Mutating a nanobody against a KaiC-like protein

The target is a KaiC-like domain-containing protein from a Hadesarchaea archaeon, possibly just one domain of it: MKRGLKDCVRGLGELVQRDIPRKSICLVTGTPGSLKTSFVYTLMANYLRDSDDELGLYLSLEQEAEQIVKGMENLGVEKPENMEVVDLRLVRERYREIEERVEILPIIQEILESFGERGKLSLFSLDSWNAASAFAAEGVRRASYHFFNALREMGLTSFIVLEIPSMTSVQEYTPEYFLADCIFELGVLEKKEDVVRYFQIRKLRGSGHSMKKHRISVERGGLAILGPVYI

The starting binder is a 120-residue nanobody: EVQLAESGGGLVEPGGSLRLSCAASGRTSGIYDMGWGRQAPGKQRELVATITTVGITRYVDSVKGRFTISRDNAKNTVYLQMNSLKPEDTAVYYCNALVFRNGRLTLSSWGQGTQVTVSS

Computed backbone of the complex, before any changes:
């Protein structure tokens, strides 16, 4: 039986009644330092490692690809050959010499089309939506609608990272939050001079799921989801 | 590795025109874009125009409306049509490529360059 996405991060499968839907938009949101990259990378790498005929693309606008790959290898998460990790630093630097405001979304679409011609591209991750949409000519609301629908039309299961400045932000009113099929939240709680990192499923279309915040840790083999946070 | 050969430079009067060519050879698979840069005496090289494999063009403001970049995918060649040339366009013109290979984006080396001189 084929391994589900829910089985690719330790502890995740216990939080959901059904697997993460394919060809869907999964928003991965949280504050800086909340381990969003570790979650998405661990999930993608483990899923693609068990698949011979699928291709995945992790696209980073925040970090250099080599730094991400090496950081995750140090945690024991090897990049499978059918997973590509790409950053756009050189493209952005090149075009900034010509244009003051570089629209990134058309560049991403060209890259996705190129990868789709190489094989069966099925998984896509974008880190981050904040960076990708910064200069969208049509505005973030329309860009979110059109780009997310384009990802669905391409048949991609997509993990879109959205960084927020604070967990008290009004995230539930943003277009991204409304448009997503799944919403995974990673955050930080400060308790008695202590720091607890958590994972919470805010939305999972078509499935029941845990409504609790769960502790997370970074272990050998990547990010792991642990028991509930109690206070 | 991608190899680039520029040609078409020369001496031209102000208001004149030139057409530059940049032919890519060697390992040309994975080219994402090709671009023209120029280096005037005593100045740093500056990128002036780019074109992607799907035909999206970008121009620095100083050449918009005067320069046109185009490509021939069958020949792996890009062209820079330069009209209404000004003395400040005098420079050595180089091309390079942004290459997408093995999941990485890298810049090719610049070619040898072709001299454009605009003077009466």
């Amino acid at each position: 039986m084929k391994r589900g996405l829910k089985d690719c991060v330790r502890g995740l499968g216990e939080l959901v009644q059904r697997d993460i839907p394919r060809k869907s938009i999964c928003l991965v949101t949280g504050t800086p330092g909340s381990l969003k990259t570790s979650f998405v990378y661990t999930l993608m790498a483990n899923y693609l490692r068990d698949s011979d005929d699928e291709l995945g693309l992790y696209l980073s606008l925040e970090q250099e690809a080599e730094q991400i790959v090496k950081g995750m290898e140090n945690l024991g998460v090897e990049k499978p050959e059918n997973m590509e990790v790409v950053d756009l630093r050189l493209v952005r630097e090149r075009y900034r010499e010509i244009e003051e405001r570089v629209e990134i979304l058309p560049i991403i679409q060209e890259i996705l089309e190129s990868f789709g011609e190489r094989g069966k591209l099925s998984l896509f991750s974008l880190d981050s939506w904040n960076a990708a949409s910064a200069f969208a000519a049509e505005g973030v609301r329309r860009a979110s609608y059109h780009f997310f629908n384009a990802l669905r039309e391409m048949g991609l299961t997509s993990f879109i990272v959205l960084e927020i400045p604070s967990m008290t932000s009004v995230q539930e009113y943003t277009p991204e939050y409304f448009l997503a099929d799944c919403i995974f939240e990673l955050g930080v709680l400060e308790k008695k001079e202590d720091v607890v990192r958590y994972f919470q499923i805010r939305k999972l279309r078509g499935s029941g799921h845990s409504m609790k915040k769960h502790r997370i840790s970074v272990e050998r083999g990547g990010l792991a989801i642990l028991g509930p946070v109690y206070i | 590795e991608v190899q680039l050969a520029e040609s078409g430079g020369g001496l031209v009067e102000p208001g004149g025109s030139l057409r530059l060519s940049c032919a890519a050879s060697g390992r040309t698979s994975g080219i994402y874009d090709m671009g023209w840069g120029r280096q005037a005496p005593g100045k740093q090289r500056e990128l002036v125009a780019t074109i992607t494999t799907v035909g999206i063009t970008r121009y620095v403001d100083s050449v918009k409306g005067r320069f046109t970049i185009s490509r021939d995918n069958a020949k792996n060649t890009v062209y820079l049509q330069m009209n209404s040339l000004k003395p400040e366009d005098t420079a050595v013109y180089y091309c390079n490529a942004l290459v997408f290979r093995n999941g990485r984006l890298t810049l090719s080396s610049w070619g040898q360059g072709t001299q454009v001189t605009v003077s009466s």

Residues are numbered sequentially along each chain, without an antibody numbering scheme. Every structure here, and every verdict on whether binding rises, falls or holds, is computed rather than measured.

The site is mostly helical, with a strand along one edge. The target offers nonpolar surface at Val86, Val91, Tyr95, Ile98, Ile111 and Phe115, interspersed with charges at Arg94, Glu99 and Glu110. The nanobody meets it with all three binding loops (CDR1, CDR2 and CDR3) and some framework. Each variant is built from, and compared with, the best design so far, called the incumbent.

The first mutation is R58K in CDR2, where the binder's Arg58 lies against target Tyr95, Ile98 and Glu99 and forms a salt bridge with the glutamate. It is predicted to impair binding. Lysine keeps the bridge but no longer packs against Glu99, while binder Tyr32 gains contact with target Ile107. Since the charge is preserved, arginine's broad, flat tip probably matters for its shape too.

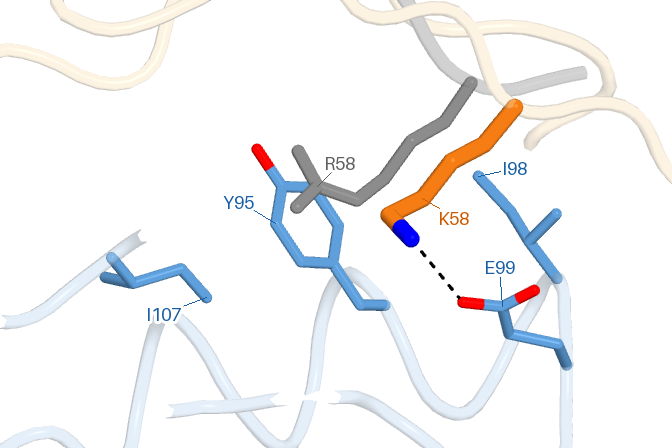
R58K beside target Tyr95, Ile98, Glu99 and Ile107, with the old side chain gray, the new one orange and target residues blue. Each close-up shows one of several predicted models, with close polar atoms joined by dashes; some don't hold up in repeat predictions, and the text doesn't count them.

L98F enlarges a CDR3 leucine that rests on target Val91 and Arg94. This variant is also predicted to impair binding. The ring keeps both neighbors and reaches target Leu90, but binder Tyr32 loses its packing against target Glu110. The extra bulk may shift how the nanobody sits, paying for a local gain elsewhere.

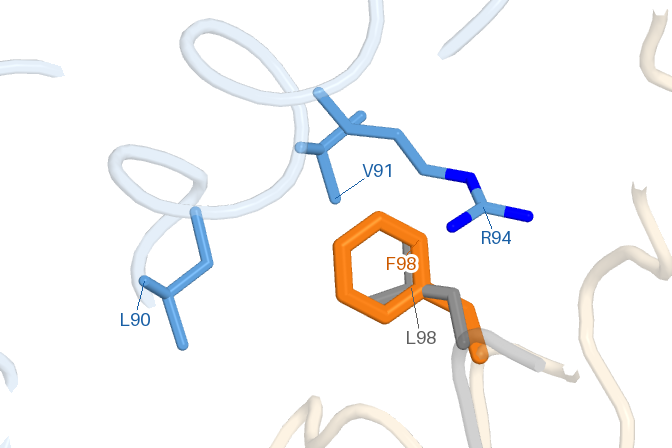
L98F with target Leu90, Val91 and Arg94.

D33S and N96E change two binder residues that hold target Arg94. Asp33 in CDR1 forms a salt bridge with it, hydrogen-bonds to target Tyr95 and lies against both, while Asn96 in CDR3 hydrogen-bonds to the arginine. The prediction is impaired binding. Glu96 takes over the salt bridge, but Ser33 only grazes Tyr95. Binder Leu107 also leaves Arg94, and binder Phe100 picks up target Arg118. Relocating the negative charge apparently cannot replace everything Asp33 does, though the two mutations' effects cannot be separated.

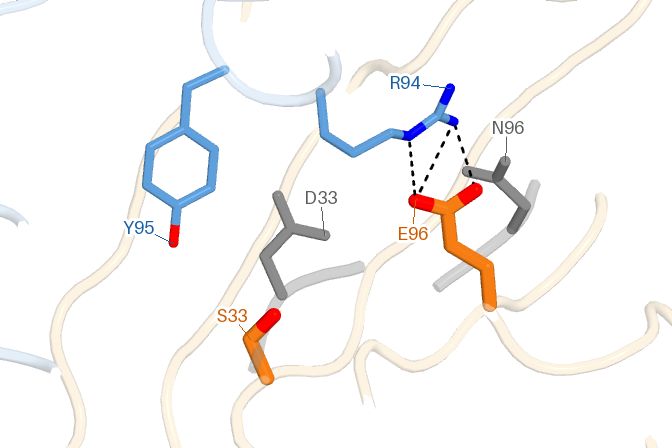
D33S and N96E around target Arg94 and Tyr95.

D33V and N96D replace the same pair, again altering the polar links to target Arg94 and Tyr95. Together they are predicted to impair binding severely. No reliable bound arrangement emerges, so there are no new contacts to read. Valine can make neither of Asp33's polar bonds, and an aspartate at position 96 may be poorly placed to compensate.

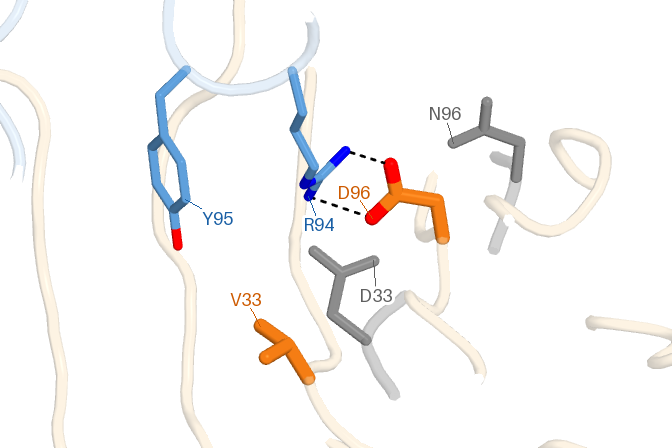
D33V and N96D with target Arg94 and Tyr95.

In CDR1, Y32R replaces a tyrosine that leans on target Glu110 and hydrogen-bonds to it. A severe impairment of binding is predicted, and the nanobody cannot be placed on the target with confidence. Arginine beside glutamate looks attractive on paper, but a flexible, charged chain may be a poor substitute for a ring in this space.

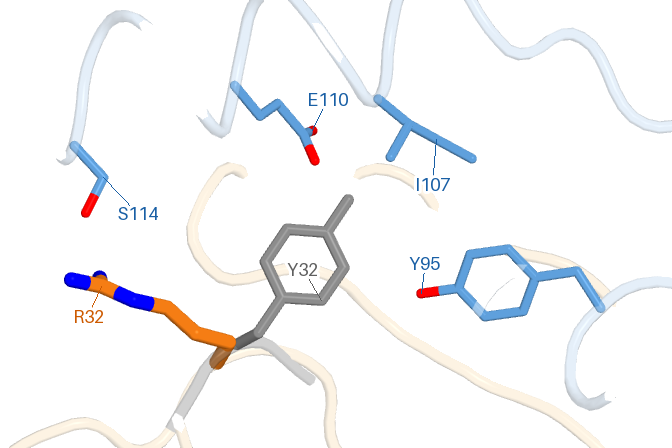
Y32R laid onto the incumbent's pose, near target Tyr95, Ile107, Glu110 and Ser114.

L98Y returns to the binder leucine that touches target Val91 and Arg94. It is predicted to impair binding greatly, leaving no trustworthy model of the complex. Both aromatic replacements fare worse than leucine, which suggests limited room, and tyrosine may add the cost of burying a hydroxyl.

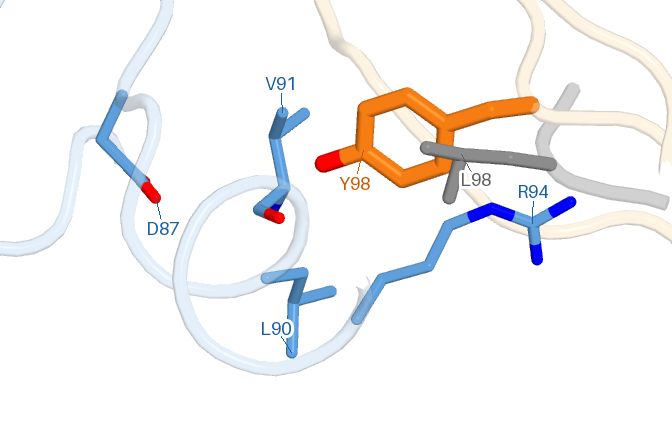
L98Y among target Asp87, Leu90, Val91 and Arg94.

The next variant combines Y59L in CDR2 with G103A in CDR3. Binder Tyr59 only brushes target Ile98, and Gly103 skims the target strand from Glu84 to Val86. Predicted binding is essentially unchanged, so neither mutation is kept. Leu59 remains marginal, Ala103 settles against Glu84, and binder Val60 gains contact with Ile98. These additions seem too peripheral to count for much.

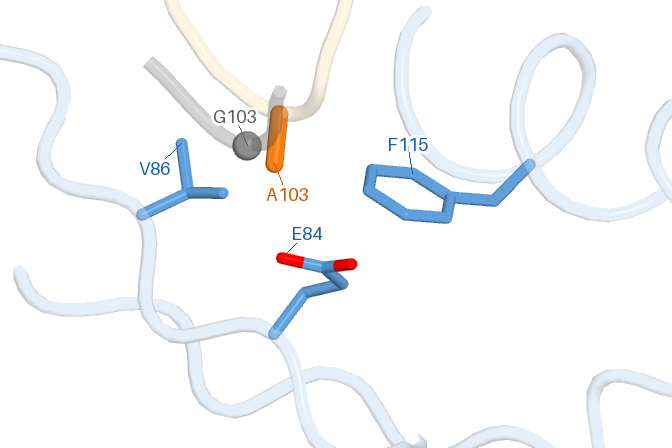
G103A with target Glu84, Val86 and Phe115.

G103K puts a long, positive side chain on that same lightly engaged glycine. The mutation is predicted to impair binding. Lys103 forms a salt bridge with target Glu81 and lies against Glu84, but it also approaches target Lys79. Binder Phe100 loses target Ile111, although binder Tyr32 and Val60 gain contacts. Repulsion between the lysines and the disturbed Phe100 packing plausibly outweigh the new bridge.

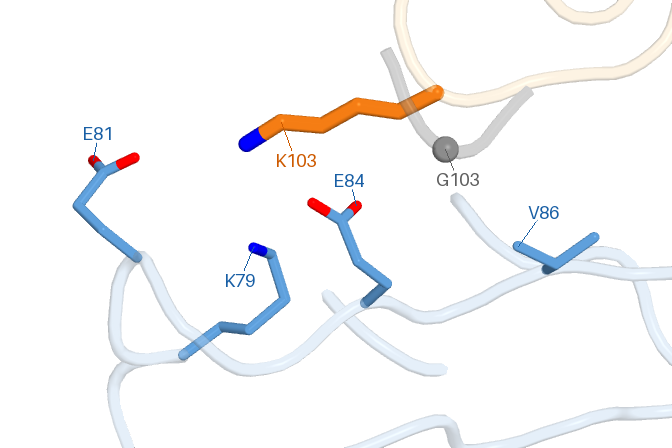
G103K near target Lys79, Glu81, Glu84 and Val86.

V54R replaces a CDR2 valine that sits against target Glu110. It is predicted to improve binding, and this variant becomes the incumbent. Arg54 retains the Glu110 contact, lies along target Glu113 and forms salt bridges with Glu113 and Glu117. Residues three or four apart share a face of a helix, so these glutamates make an acidic stripe. A long, positive side chain likely suits it by reaching charges that valine cannot.

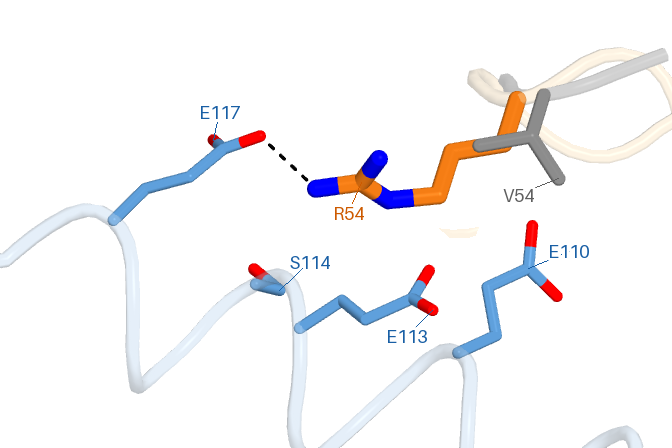
V54R with target Glu110, Glu113, Ser114 and Glu117.

With Arg54 in place, I56N and L105F arrive together. Ile56 in CDR2 rests on target Glu110, while Leu105 in CDR3 now only skirts target Val86, Asp87, Leu88, Leu90 and Val91. The pair is predicted to improve binding, and both mutations join the incumbent. Asn56 hydrogen-bonds to Glu110, and Phe105 nestles among target Leu88, Leu90, Val91 and Ile111. Binder Leu98 and Leu107 also reach Leu90, while Asp33 loses its packing against target Arg94 but keeps the salt bridge. A polar partner for the glutamate and a better-filled hydrophobic patch are both plausible reasons, and neither mutation can take the credit alone.

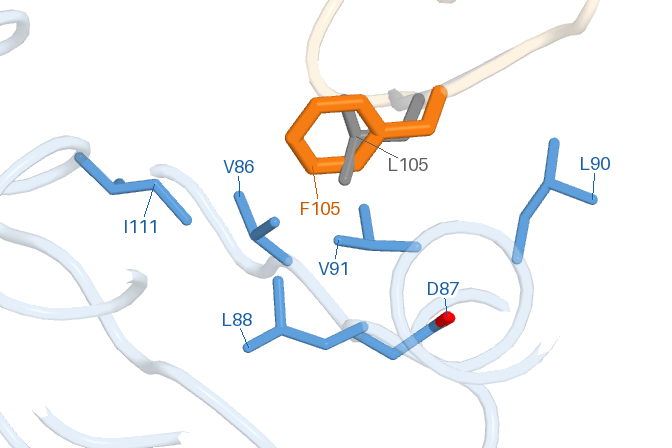
L105F with target Val86, Asp87, Leu88, Leu90, Val91 and Ile111.

G35Y and R58T alter a CDR1 glycine that scarcely meets target Arg94 and the CDR2 arginine that spans target Tyr95, Ile98 and Glu99. Binding is predicted to be badly impaired, with no dependable placement of the nanobody. Threonine cannot supply arginine's reach or salt bridge, and tyrosine may not fit where glycine was. Either or both could be responsible.

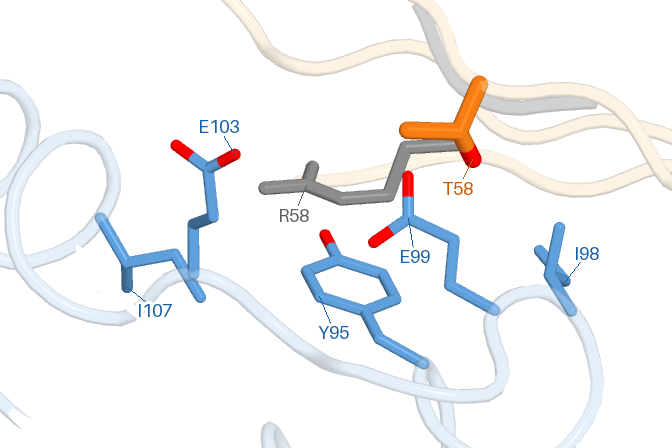
R58T laid onto the incumbent's pose, near target Tyr95, Ile98, Glu99, Glu103 and Ile107.

V99I and R104E both fall in CDR3. Neither old residue touches the target consistently in the incumbent, although Arg104 pairs with target Glu66 in the starting design. The variant is predicted to leave binding about the same and is set aside. Ile99 and Glu104 find no lasting partners either, which probably explains why even a charge reversal passes unnoticed.

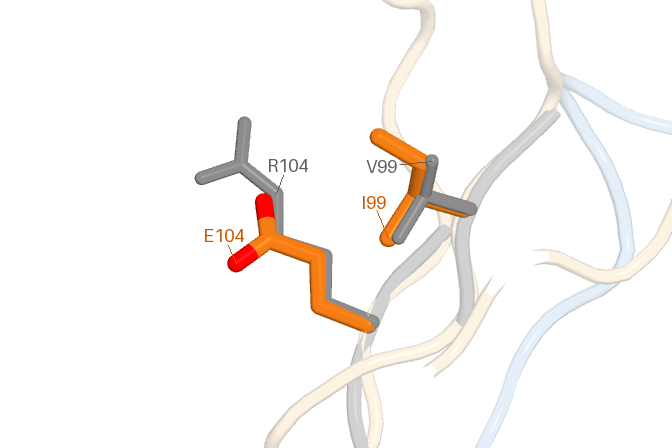
V99I and R104E, with no target residue close enough to draw.

Y32F removes the hydroxyl from the binder tyrosine that lies against target Glu110 and hydrogen-bonds to it. Predicted binding holds roughly level, and the incumbent keeps Tyr32. Phe32 gives up the hydrogen bond, stays against Glu110 and adds target Ile111. Set beside Y32R, this suggests that the ring matters more than its hydroxyl.

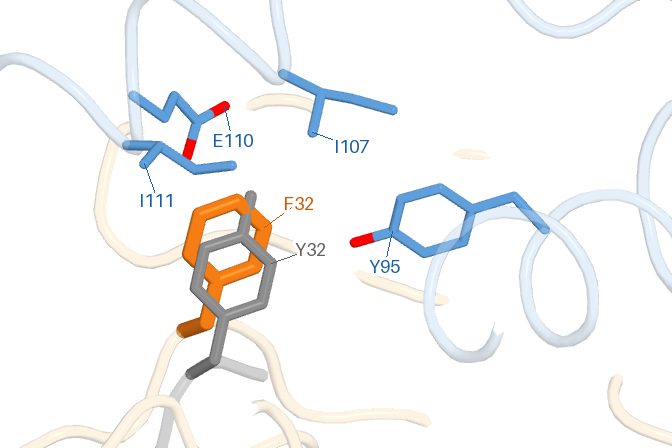
Y32F among target Tyr95, Ile107, Glu110 and Ile111.

R104E then appears alone, replacing the binder arginine that lacks a stable target partner. No real change in binding is predicted, and the mutation is not carried forward. Glu104 stays unengaged, while binder Arg54 adds a hydrogen bond to the backbone of target Glu113 and binder Asn56 packs against target Glu110. The charge at position 104 seems unimportant in this incumbent.

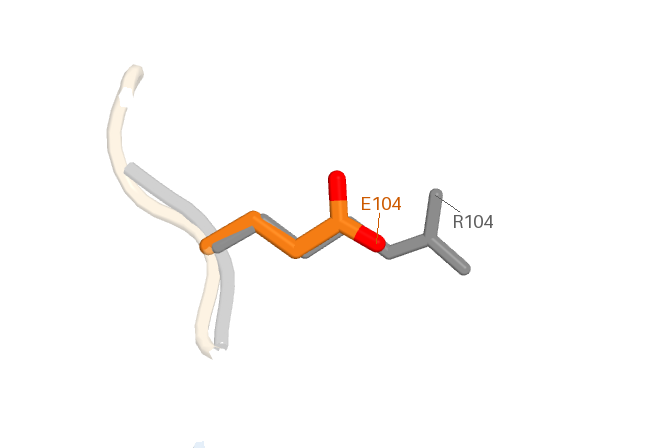
R104E, with no target residue near enough to show.

T52K changes a CDR2 threonine that touches target Glu110 and hydrogen-bonds to it. Binding is predicted to stay much as it is, so the incumbent stands. Lys52 instead lies against target Tyr95 and forms a salt bridge with Glu99. Binder Asp33, Leu98 and Phe100 gain contacts, while binder Tyr32 loses its hold on Glu110 and Thr50 leaves Tyr95. The gains and losses appear to cancel.

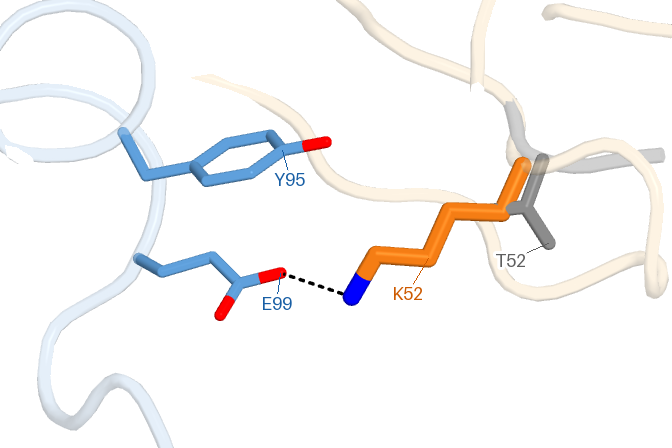
T52K near target Tyr95 and Glu99, with the old binder laid onto the new pose.

The best design overall carries V54R, I56N and L105F. It is predicted to improve binding over the starting nanobody, and its interface is modelled with confidence.

Its sequence is: EVQLAESGGGLVEPGGSLRLSCAASGRTSGIYDMGWGRQAPGKQRELVATITTRGNTRYVDSVKGRFTISRDNAKNTVYLQMNSLKPEDTAVYYCNALVFRNGRFTLSSWGQGTQVTVSS

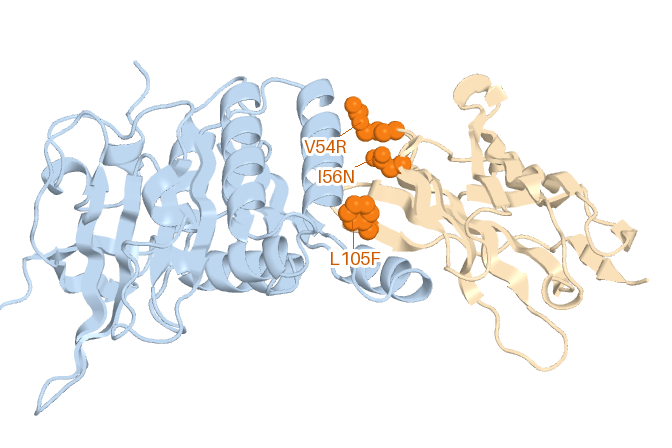
The whole final complex, with the target pale blue, the binder pale orange and the side chains that differ from the start as orange spheres.

The predictions favor a binder that answers the target's charges while covering the nonpolar surface between them. On the polar side, they favor binder Asp33 and Asn96 around target Arg94, Arg58 across target Tyr95, Ile98 and Glu99, and Arg54 along target Glu113 and Glu117. For packing, they favor an aromatic ring at binder position 32 and leucine at 98. Binder Phe105 in the patch around target Leu90 and Val91 is favored jointly with Asn56 facing target Glu110. Binder Leu47, Thr50, Phe100 and Leu107 also line the interface, though no variant tests them.

Binder positions 52, 59, 99 and 104 appear to tolerate the mutations tried, as does 103 with alanine. The predictions argue against aromatic bulk at 98, arginine at 32, lysine at 58 or 103, the paired replacements of Asp33 and Asn96, and G35Y combined with R58T. A new salt bridge looks most useful here when it adds to the existing packing without displacing it.